# A nanobody against a gammaproteobacterial Ig-like domain

The nanobody covers a surface of strands and adjoining loops on an Ig-like domain-containing protein from Gammaproteobacteria. This surface includes an acidic loop, a largely nonpolar patch, and a strand bearing aromatic and positively charged side chains.

Target sequence: MNNHATRYGLWVLALSALSQPAQASTWQICRMDVRITEVVKRPYPQLQAQILKITPASATVECPEVGTTLTFTPETTDYQAPLPRRQWPGKGQSVRVDYRYLDGICKGDGNDYACRIKHYPLVDR

Starting nanobody: QVQLVESGGGLVQAGGSLRLSCAASGRTISTYTMAWFRQAPGKEREFVAAVRRSGVAYYADSVKGRFTISRDNAKNTVFLQMNSLKPEDTAVYYCAASPFGPGRDPDPGNTYWGQGTQVTVSS

Predicted structure:
Amino acid sequence: MNNHATRYGLWVLALSALSQPAQASTWQICRMDVRITEVVKRPYPQLQAQILKITPASATVECPEVGTTLTFTPETTDYQAPLPRRQWPGKGQSVRVDYRYLDGICKGDGNDYACRIKHYPLVDR
Amino acid sequence: QVQLVESGGGLVQAGGSLRLSCAASGRTISTYTMAWFRQAPGKEREFVAAVRRSGVAYYADSVKGRFTISRDNAKNTVFLQMNSLKPEDTAVYYCAASPFGPGRDPDPGNTYWGQGTQVTVSS
Repeated sequence: MNNHATRYGLWVLALSALSQPAQASTWQICRMDVRITEVVKRPYPQLQAQILKITPASATVECPEVGTTLTFTPETTDYQAPLPRRQWPGKGQSVRVDYRYLDGICKGDGNDYACRIKHYPLVDR
Repeated sequence: QVQLVESGGGLVQAGGSLRLSCAASGRTISTYTMAWFRQAPGKEREFVAAVRRSGVAYYADSVKGRFTISRDNAKNTVFLQMNSLKPEDTAVYYCAASPFGPGRDPDPGNTYWGQGTQVTVSS
């Protein structure tokens, strides 16, 4: 065998370690109650809001703090598309946003780098 | 709502070292991802290093092994130790803070920037 640097024991352990990737690909979810404070127009329309309450989906989910200002483009509940502009909440309204993210490795111009995929769906309360 | 001020830049000969500091105020940085970016004249701003609130750090390939990012949450300060400096490291270095991400791909509406500090590495 060309590769005997890996002993049978190491080979088995490596296979066991490689068979558990599902936890790394799990969406992290911060449920946020926010109050809309402004519609920002530049460089493109977004909502600005103040975070009033945060509920992590589990104890290990890292979330921003209450009182943090968030600027975001609201999305449909299934986070597949931007919410149509006519359906955006207005200044002064309180809404629920599920800040959901995956941390991973992205490819750039010849380099791998840490990145975050993130979504801001509006959800029912 | 966080203000960031960089310091520690200057002129250094190739092979030398510098330590940059980023003092934060307005809010504590304990839950923020903190990062360093740099911009040389005529070039786009590029990522250098980031450190998550957990303490996990990551680096651009061009600086790995030479630069170390660290944070001191008690002092509300972030550092960049730069060793084995090269003329190609000459740039304005910017500190950045993000409550919503890893810091490599800054979210313009959710990233706070310092004013920058000049680093010049001579041959």

Residues are numbered sequentially along each chain, not by an antibody scheme. All structures and binding effects described here are computed, not measured. Each mutant is built from and compared with the reference, the best design so far, which at first is the starting nanobody. Replacements are always in the binder.

## 1. T31K/F100G/G101D/D107Q

Thr31 in CDR1 rests against target Glu65. In CDR3, Phe100 lies among target Ile51, Pro64, Thr68, Leu70 and Tyr99, Gly101 grazes the surface, and Asp107 forms a salt bridge with target Lys118.

Predicted affinity falls sharply, and the model cannot place the mutant reliably. Losing the aromatic ring or the charge pair could account for this, but the four replacements cannot be separated.

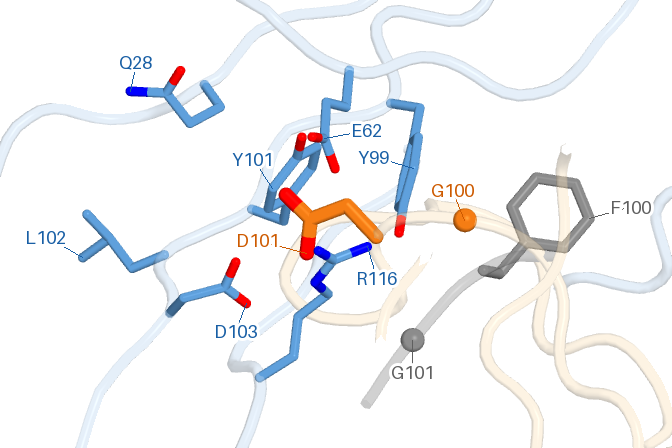
F100G and G101D laid onto the reference pose near target Tyr99 and Arg116, with old side chains gray, new ones orange and target residues blue. These views use one predicted model apiece and draw its polar contacts as dashes; a bond that most other predictions lack is treated as absent in the text.

## 2. N110D

Asn110 in CDR3 sits against target Thr71 and hydrogen-bonds to its backbone. With aspartate here, the nanobody is far less likely to bind, by the model, and has no dependable pose. Aspartate is nearly the same size, so the likely cause is its added charge or its inability to donate a hydrogen bond.

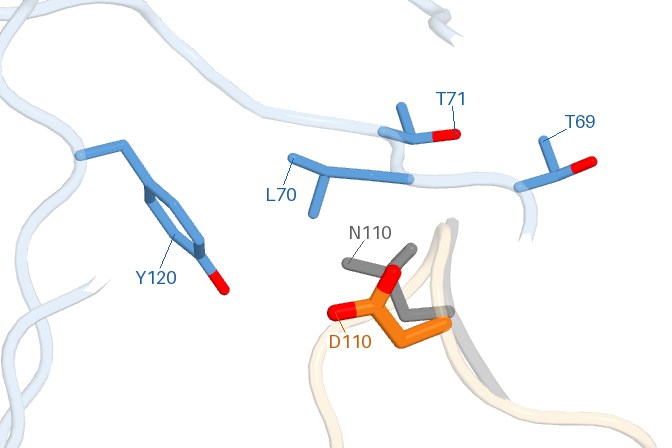
N110D laid onto the reference pose, beside target Thr69, Leu70 and Thr71.

## 3. D107K

This replacement reverses the charge of binder Asp107, the partner of target Lys118. The modelled interface deteriorates severely, leaving the placement uncertain. An attraction has probably become a repulsion between lysines.

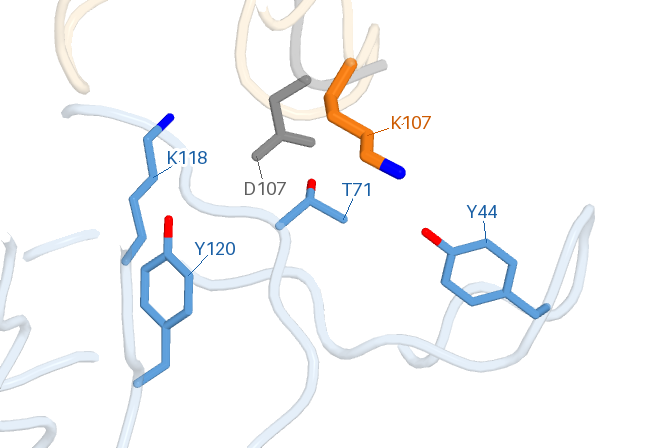
D107K with target Tyr44, Thr71, Lys118 and Tyr120.

## 4. F100L

Binder Phe100 covers the nonpolar patch, while its backbone hydrogen-bonds to target Tyr99 and Lys118. Predicted affinity is lower with leucine.

Leu100 still touches target Pro64, Leu70 and Tyr99 but misses Ile51 and Thr68, and its backbone now bonds to target Arg116. Elsewhere, binder Asp61 leaves target Asn111, and binder Gly109 loses its bond to target Thr71. The smaller, branched side chain seems to fit the patch less well than a flat ring.

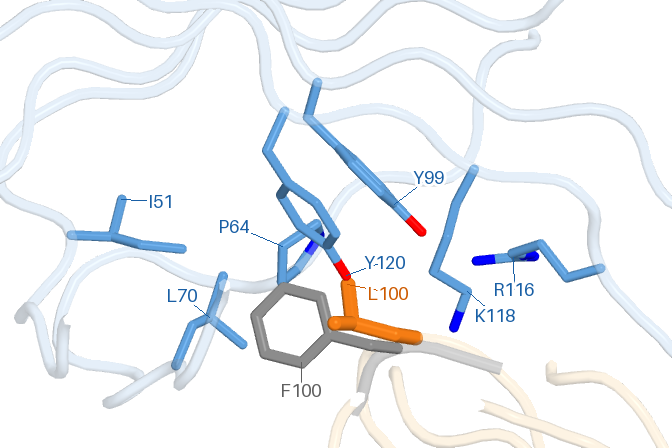
F100L among target Ile51, Pro64, Leu70 and Tyr99.

## 5. T31N/R52Y/F100L/D107R

Arg52 in CDR2 pairs with target Asp103, close to the like charge of target Arg116. Binder Thr31, Phe100 and Asp107 meet the target at Glu65, the nonpolar patch and Lys118, respectively.

The combination is expected to hurt greatly, and no convincing complex emerges. F100L is unfavorable alone, and D107R repeats the charge reversal of mutant 3, so both may contribute.

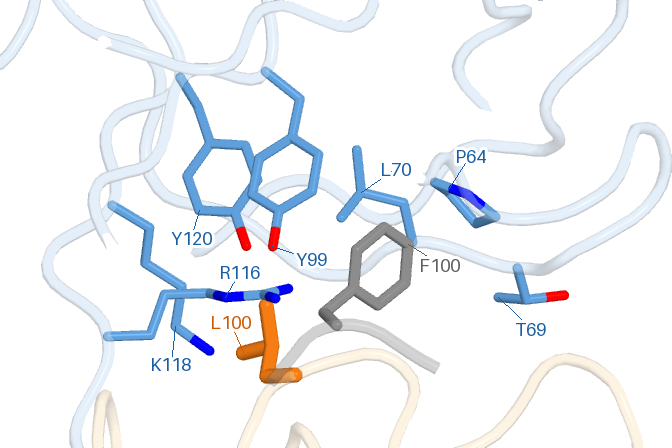
F100L laid onto the reference pose, near target Pro64, Leu70 and Tyr99.

## 6. N110M

Methionine replaces the binder amide that bonds to the backbone of target Thr71. Predicted affinity is much lower, and the pose is unresolved. Neither methionine nor aspartate can donate a side-chain hydrogen bond, which suggests that this ability is what suits asparagine to the position.

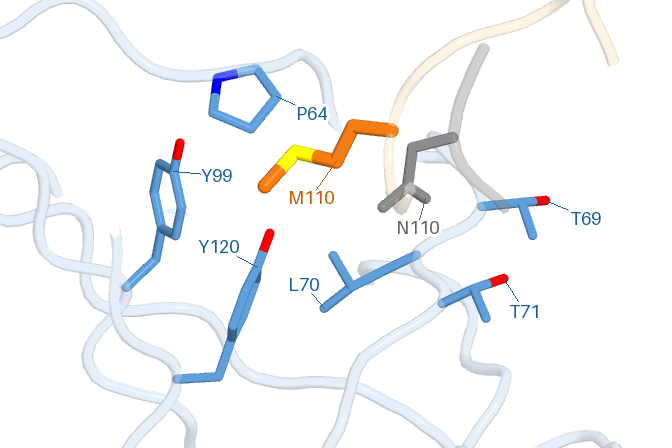
N110M near target Leu70, Thr71 and Tyr99.

## 7. T31S/R104T

Binder Thr31 touches target Glu65, and Arg104 in CDR3 lies against target Tyr113. Predicted affinity is about unchanged, and the mutant is not carried forward.

Ser31 keeps its contact and adds a hydrogen bond to target Glu65. Thr104 instead meets target Ala114 and bonds to its backbone. Both replacements may be neutral, or their effects may cancel.

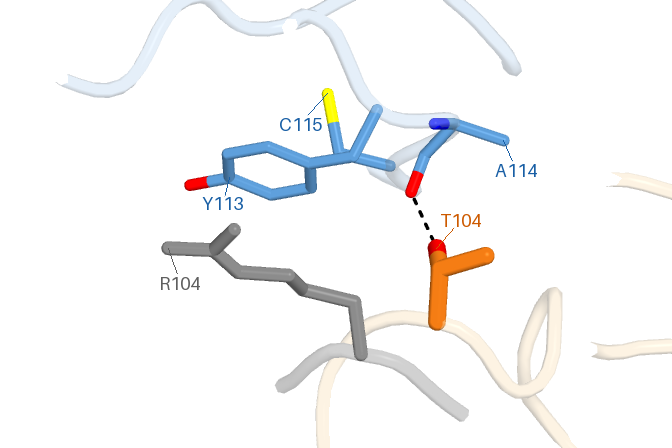
R104T beside target Tyr113, Ala114 and Cys115.

## 8. F100D/R104H

An acid replaces binder Phe100 on the nonpolar patch, and histidine replaces binder Arg104 against target Tyr113. By the model, this mutant is less likely to bind.

Asp100 gains a salt bridge to target Lys118 and a hydrogen bond to target Tyr120, but of the patch it retains only Tyr99. His104 touches target Tyr113 and Ala114. The new polar bonds plausibly fail to repay the lost nonpolar contact, though R104H may share responsibility.

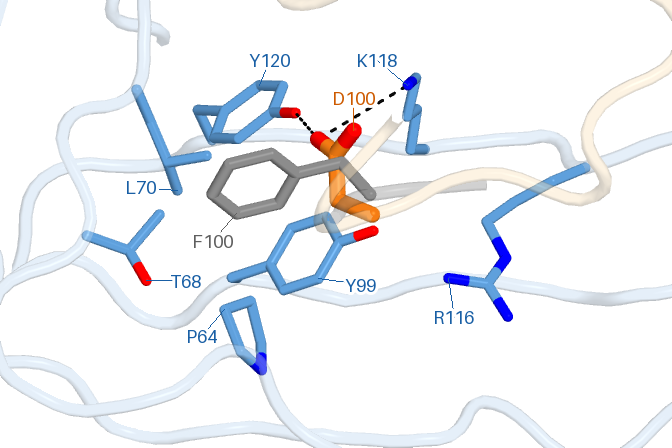
F100D with target Tyr99, Arg116, Lys118 and Tyr120.

## 9. S54P/G109E

Ser54 in CDR2 only brushes target Glu62, while the backbone of Gly109 in CDR3 bonds to target Thr71. The modelled interface deteriorates.

Pro54 makes no lasting contact, and Glu109 leans on target Thr71 and bonds to target Tyr44. The pose shifts: binder Arg53 loses its bond to target Cys63, and binder Phe100 loses its contact with target Thr68 and its bond to target Lys118. Either added bulk at 109 or a stiffer CDR2 could cause the shift.

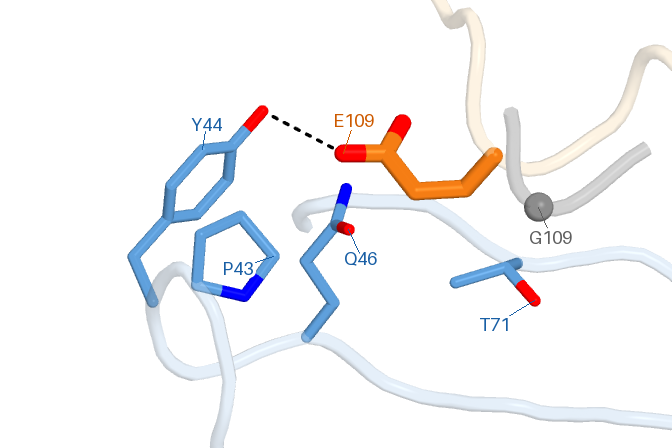
G109E near target Pro43, Tyr44 and Thr71.

## 10. R53I/F100L/R104K/D107E

Arg53 in CDR2 lies along target Glu62 and bonds to the backbone of target Cys63. The three CDR3 residues meet the target's nonpolar patch, Tyr113 and Lys118, respectively.

Predicted affinity falls steeply, with no trustworthy pose to inspect. Preserving the charges at 104 and 107 is not enough here. Only F100L has been tried alone, so the rest of the loss cannot be assigned.

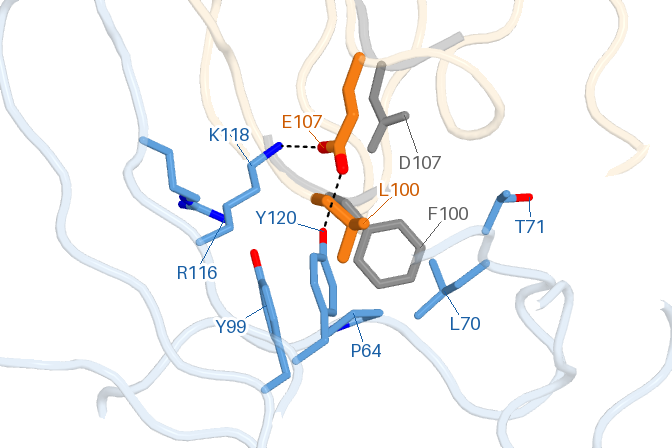
F100L and D107E with target Leu70, Tyr99 and Lys118.

## 11. P99H/P102L

In CDR3, Pro99 rests on target Thr68, and Pro102 on target Cys115 and Arg116. The modelled interface improves, and this mutant becomes the reference.

His99 lies against target Pro64 and Glu65, whereas Leu102 has no persistent partner. Binder Phe100 loses target Ile51 and its backbone bond to target Tyr99, and binder Asp61 leaves target Asn111. These contacts do not explain the gain. Removing a proline may let the loop adopt a more favorable shape.

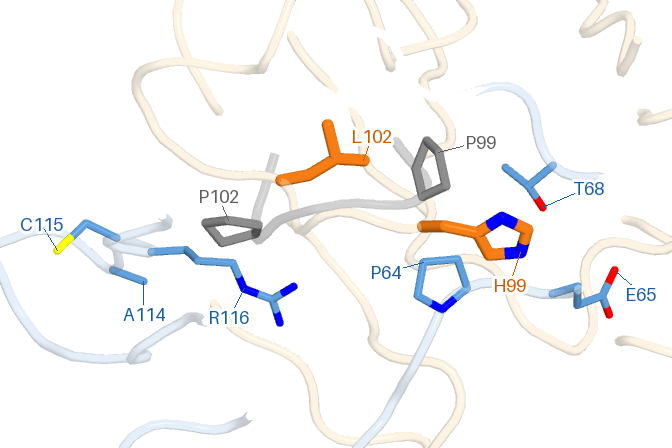
P99H and P102L with target Pro64, Glu65, Thr68, Cys115 and Arg116.

## 12. R53Y/D107E

Binder Arg53 contacts target Glu62 and Cys63, and binder Asp107 pairs with target Lys118. Together, these replacements are expected to hurt.

Tyr53 preserves the old contacts. Glu107 keeps the salt bridge and adds a hydrogen bond to target Tyr120, while binder Arg104 gains a salt bridge to target Asp109. The contacts thus give no clear reason for the loss. Removing a positive charge beside the acidic loop, or ordering a longer acid at 107, may be costly.

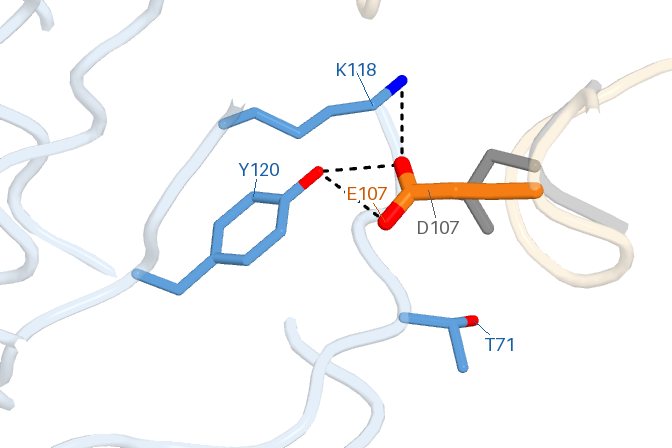
D107E beside target Thr71, Lys118 and Tyr120.

## 13. R27H/G109A

Arg27 in CDR1 forms a salt bridge with target Glu65, and binder Gly109 bonds through its backbone to target Thr71. Predicted affinity holds about level, so the reference stays.

His27 hydrogen-bonds to target Glu65, and Ala109 touches target Thr71. Binder Thr31 no longer rests on target Glu65, and the salt bridge from binder Asp107 to target Lys118 disappears. That bridge seems dispensable in this setting.

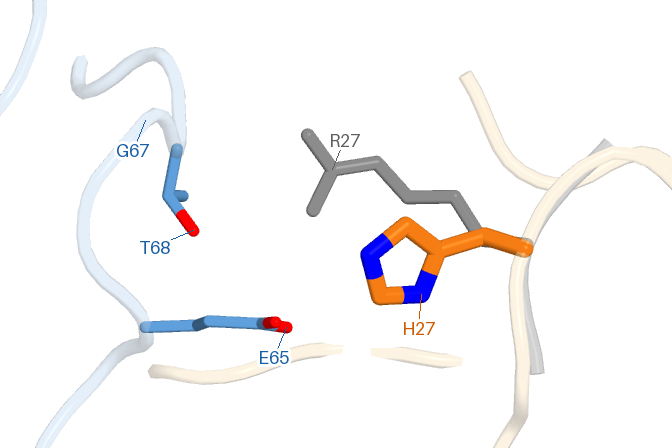
R27H near target Glu65, Gly67 and Thr68.

## 14. G103H

Gly103 in CDR3 makes only glancing contact with target Ala114. Predicted affinity rises with histidine, and the mutant is the new reference.

His103 lies across target Ala114, Cys115 and Arg116, and the backbone of binder Phe100 gains a bond to target Arg116. The ring probably helps by covering strand surface that glycine leaves open.

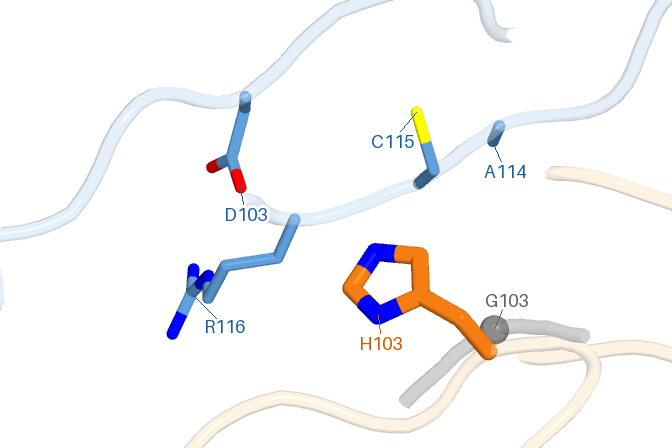
G103H with target Asp103, Ala114, Cys115 and Arg116.

## 15. T28S

Thr28 in CDR1 has no stable contact with the target. By the model, the serine mutant is about as likely to bind as the reference, and it is not kept. Ser28 also lacks a partner, so the lost methyl group presumably matters little.

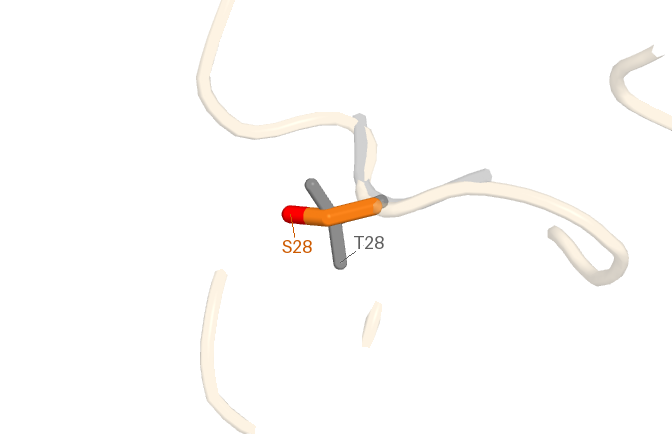
T28S, with no target residue near enough to draw.

## 16. T28S/Y58F/H99P/H103G

Binder Thr28 has no steady partner, and Tyr58 in CDR2 touches target Ala114. The other replacements restore starting residues: His99 currently meets target Pro64 and Glu65 and bonds to target Thr68, while His103 covers target Ala114 to Arg116.

Predicted affinity is higher, and all four replacements pass into the reference. Phe58 stays on target Ala114, Pro99 returns to target Thr68, and Ser28 and Gly103 make no lasting contact. Binder Arg52 settles against target Asp103 but loses a salt bridge to target Glu62. Hydrogen bonds from binder Thr31 to target Glu65 and from binder Phe100 to target Arg116 also go.

The contacts do not account for the gain. Phenylalanine may suit the small nonpolar alanine better than tyrosine does, but Y58F is not isolated. Neither histidine is needed in this combination.

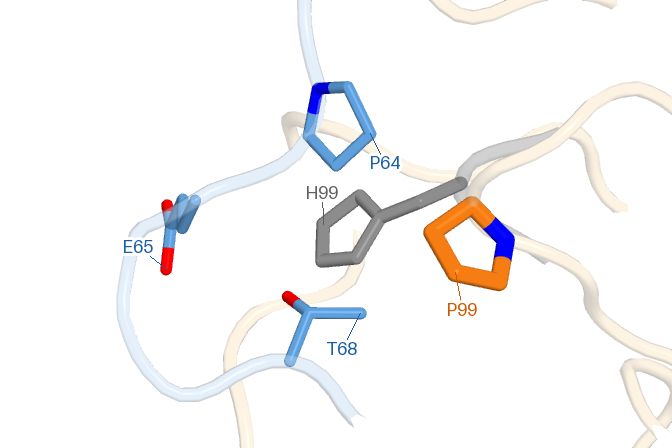
H99P beside target Pro64, Glu65 and Thr68.

## 17. R104T

Threonine replaces binder Arg104, which lies against target Tyr113. Predicted affinity falls a long way, and the reference stands.

Thr104 still touches target Tyr113, binder Phe100 regains target Ile51, and the backbone of binder Gly101 bonds to target Lys118, so the contacts leave the loss unexplained. The same replacement is tolerated alongside T31S in mutant 7, where Thr104 bonds to target Ala114. Its effect apparently depends on the surrounding sequence.

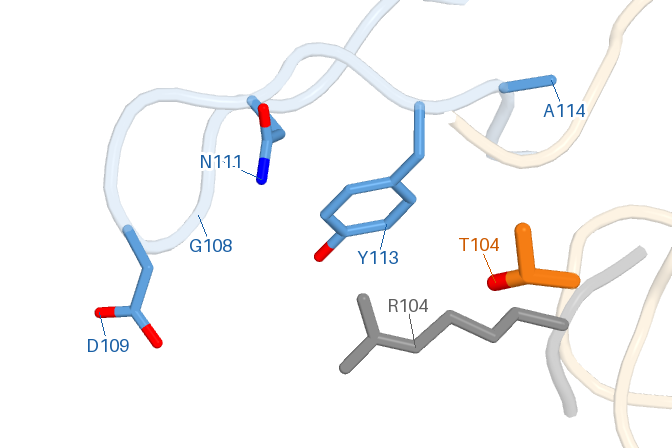
R104T near target Asp109, Asn111, Tyr113 and Ala114.

## The final design

Mutant 16 is the best design overall, with much higher predicted affinity than the start and a confidently modelled interface. Its net replacements are T28S/Y58F/P102L.

Final sequence: QVQLVESGGGLVQAGGSLRLSCAASGRSISTYTMAWFRQAPGKEREFVAAVRRSGVAFYADSVKGRFTISRDNAKNTVFLQMNSLKPEDTAVYYCAASPFGLGRDPDPGNTYWGQGTQVTVSS

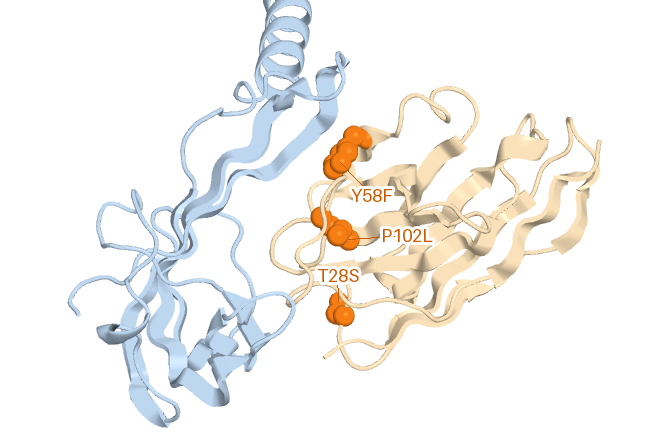
The final complex, with the target pale blue, the binder pale orange and side chains that differ from the start as orange spheres.

## What this target wants from a binder

The predictions favor an interface carried mainly by CDR3. Binder position 100 does best with phenylalanine over target Pro64, Thr68, Leu70 and Tyr99. Position 110 favors asparagine, probably as a donor to the backbone of target Thr71, and position 107 favors aspartate facing target Lys118. Arginine is the safest choice at 104, against target Tyr113, as is a small residue at 109.

Around this core, binder Arg27 and Arg53 meet the acidic loop, binder Arg52 pairs with target Asp103, and an aromatic ring at 58 covers target Ala114. Binder Phe58 and Leu102 belong to the best predicted combination, although neither is tested alone.

The predictions argue against a positive charge at 107, a smaller or acidic residue at 100, and loss of the amide at 110. They also caution against judging a replacement by its contacts alone: added bonds can accompany lower predicted affinity, and a replacement tolerated in one sequence can be costly in another.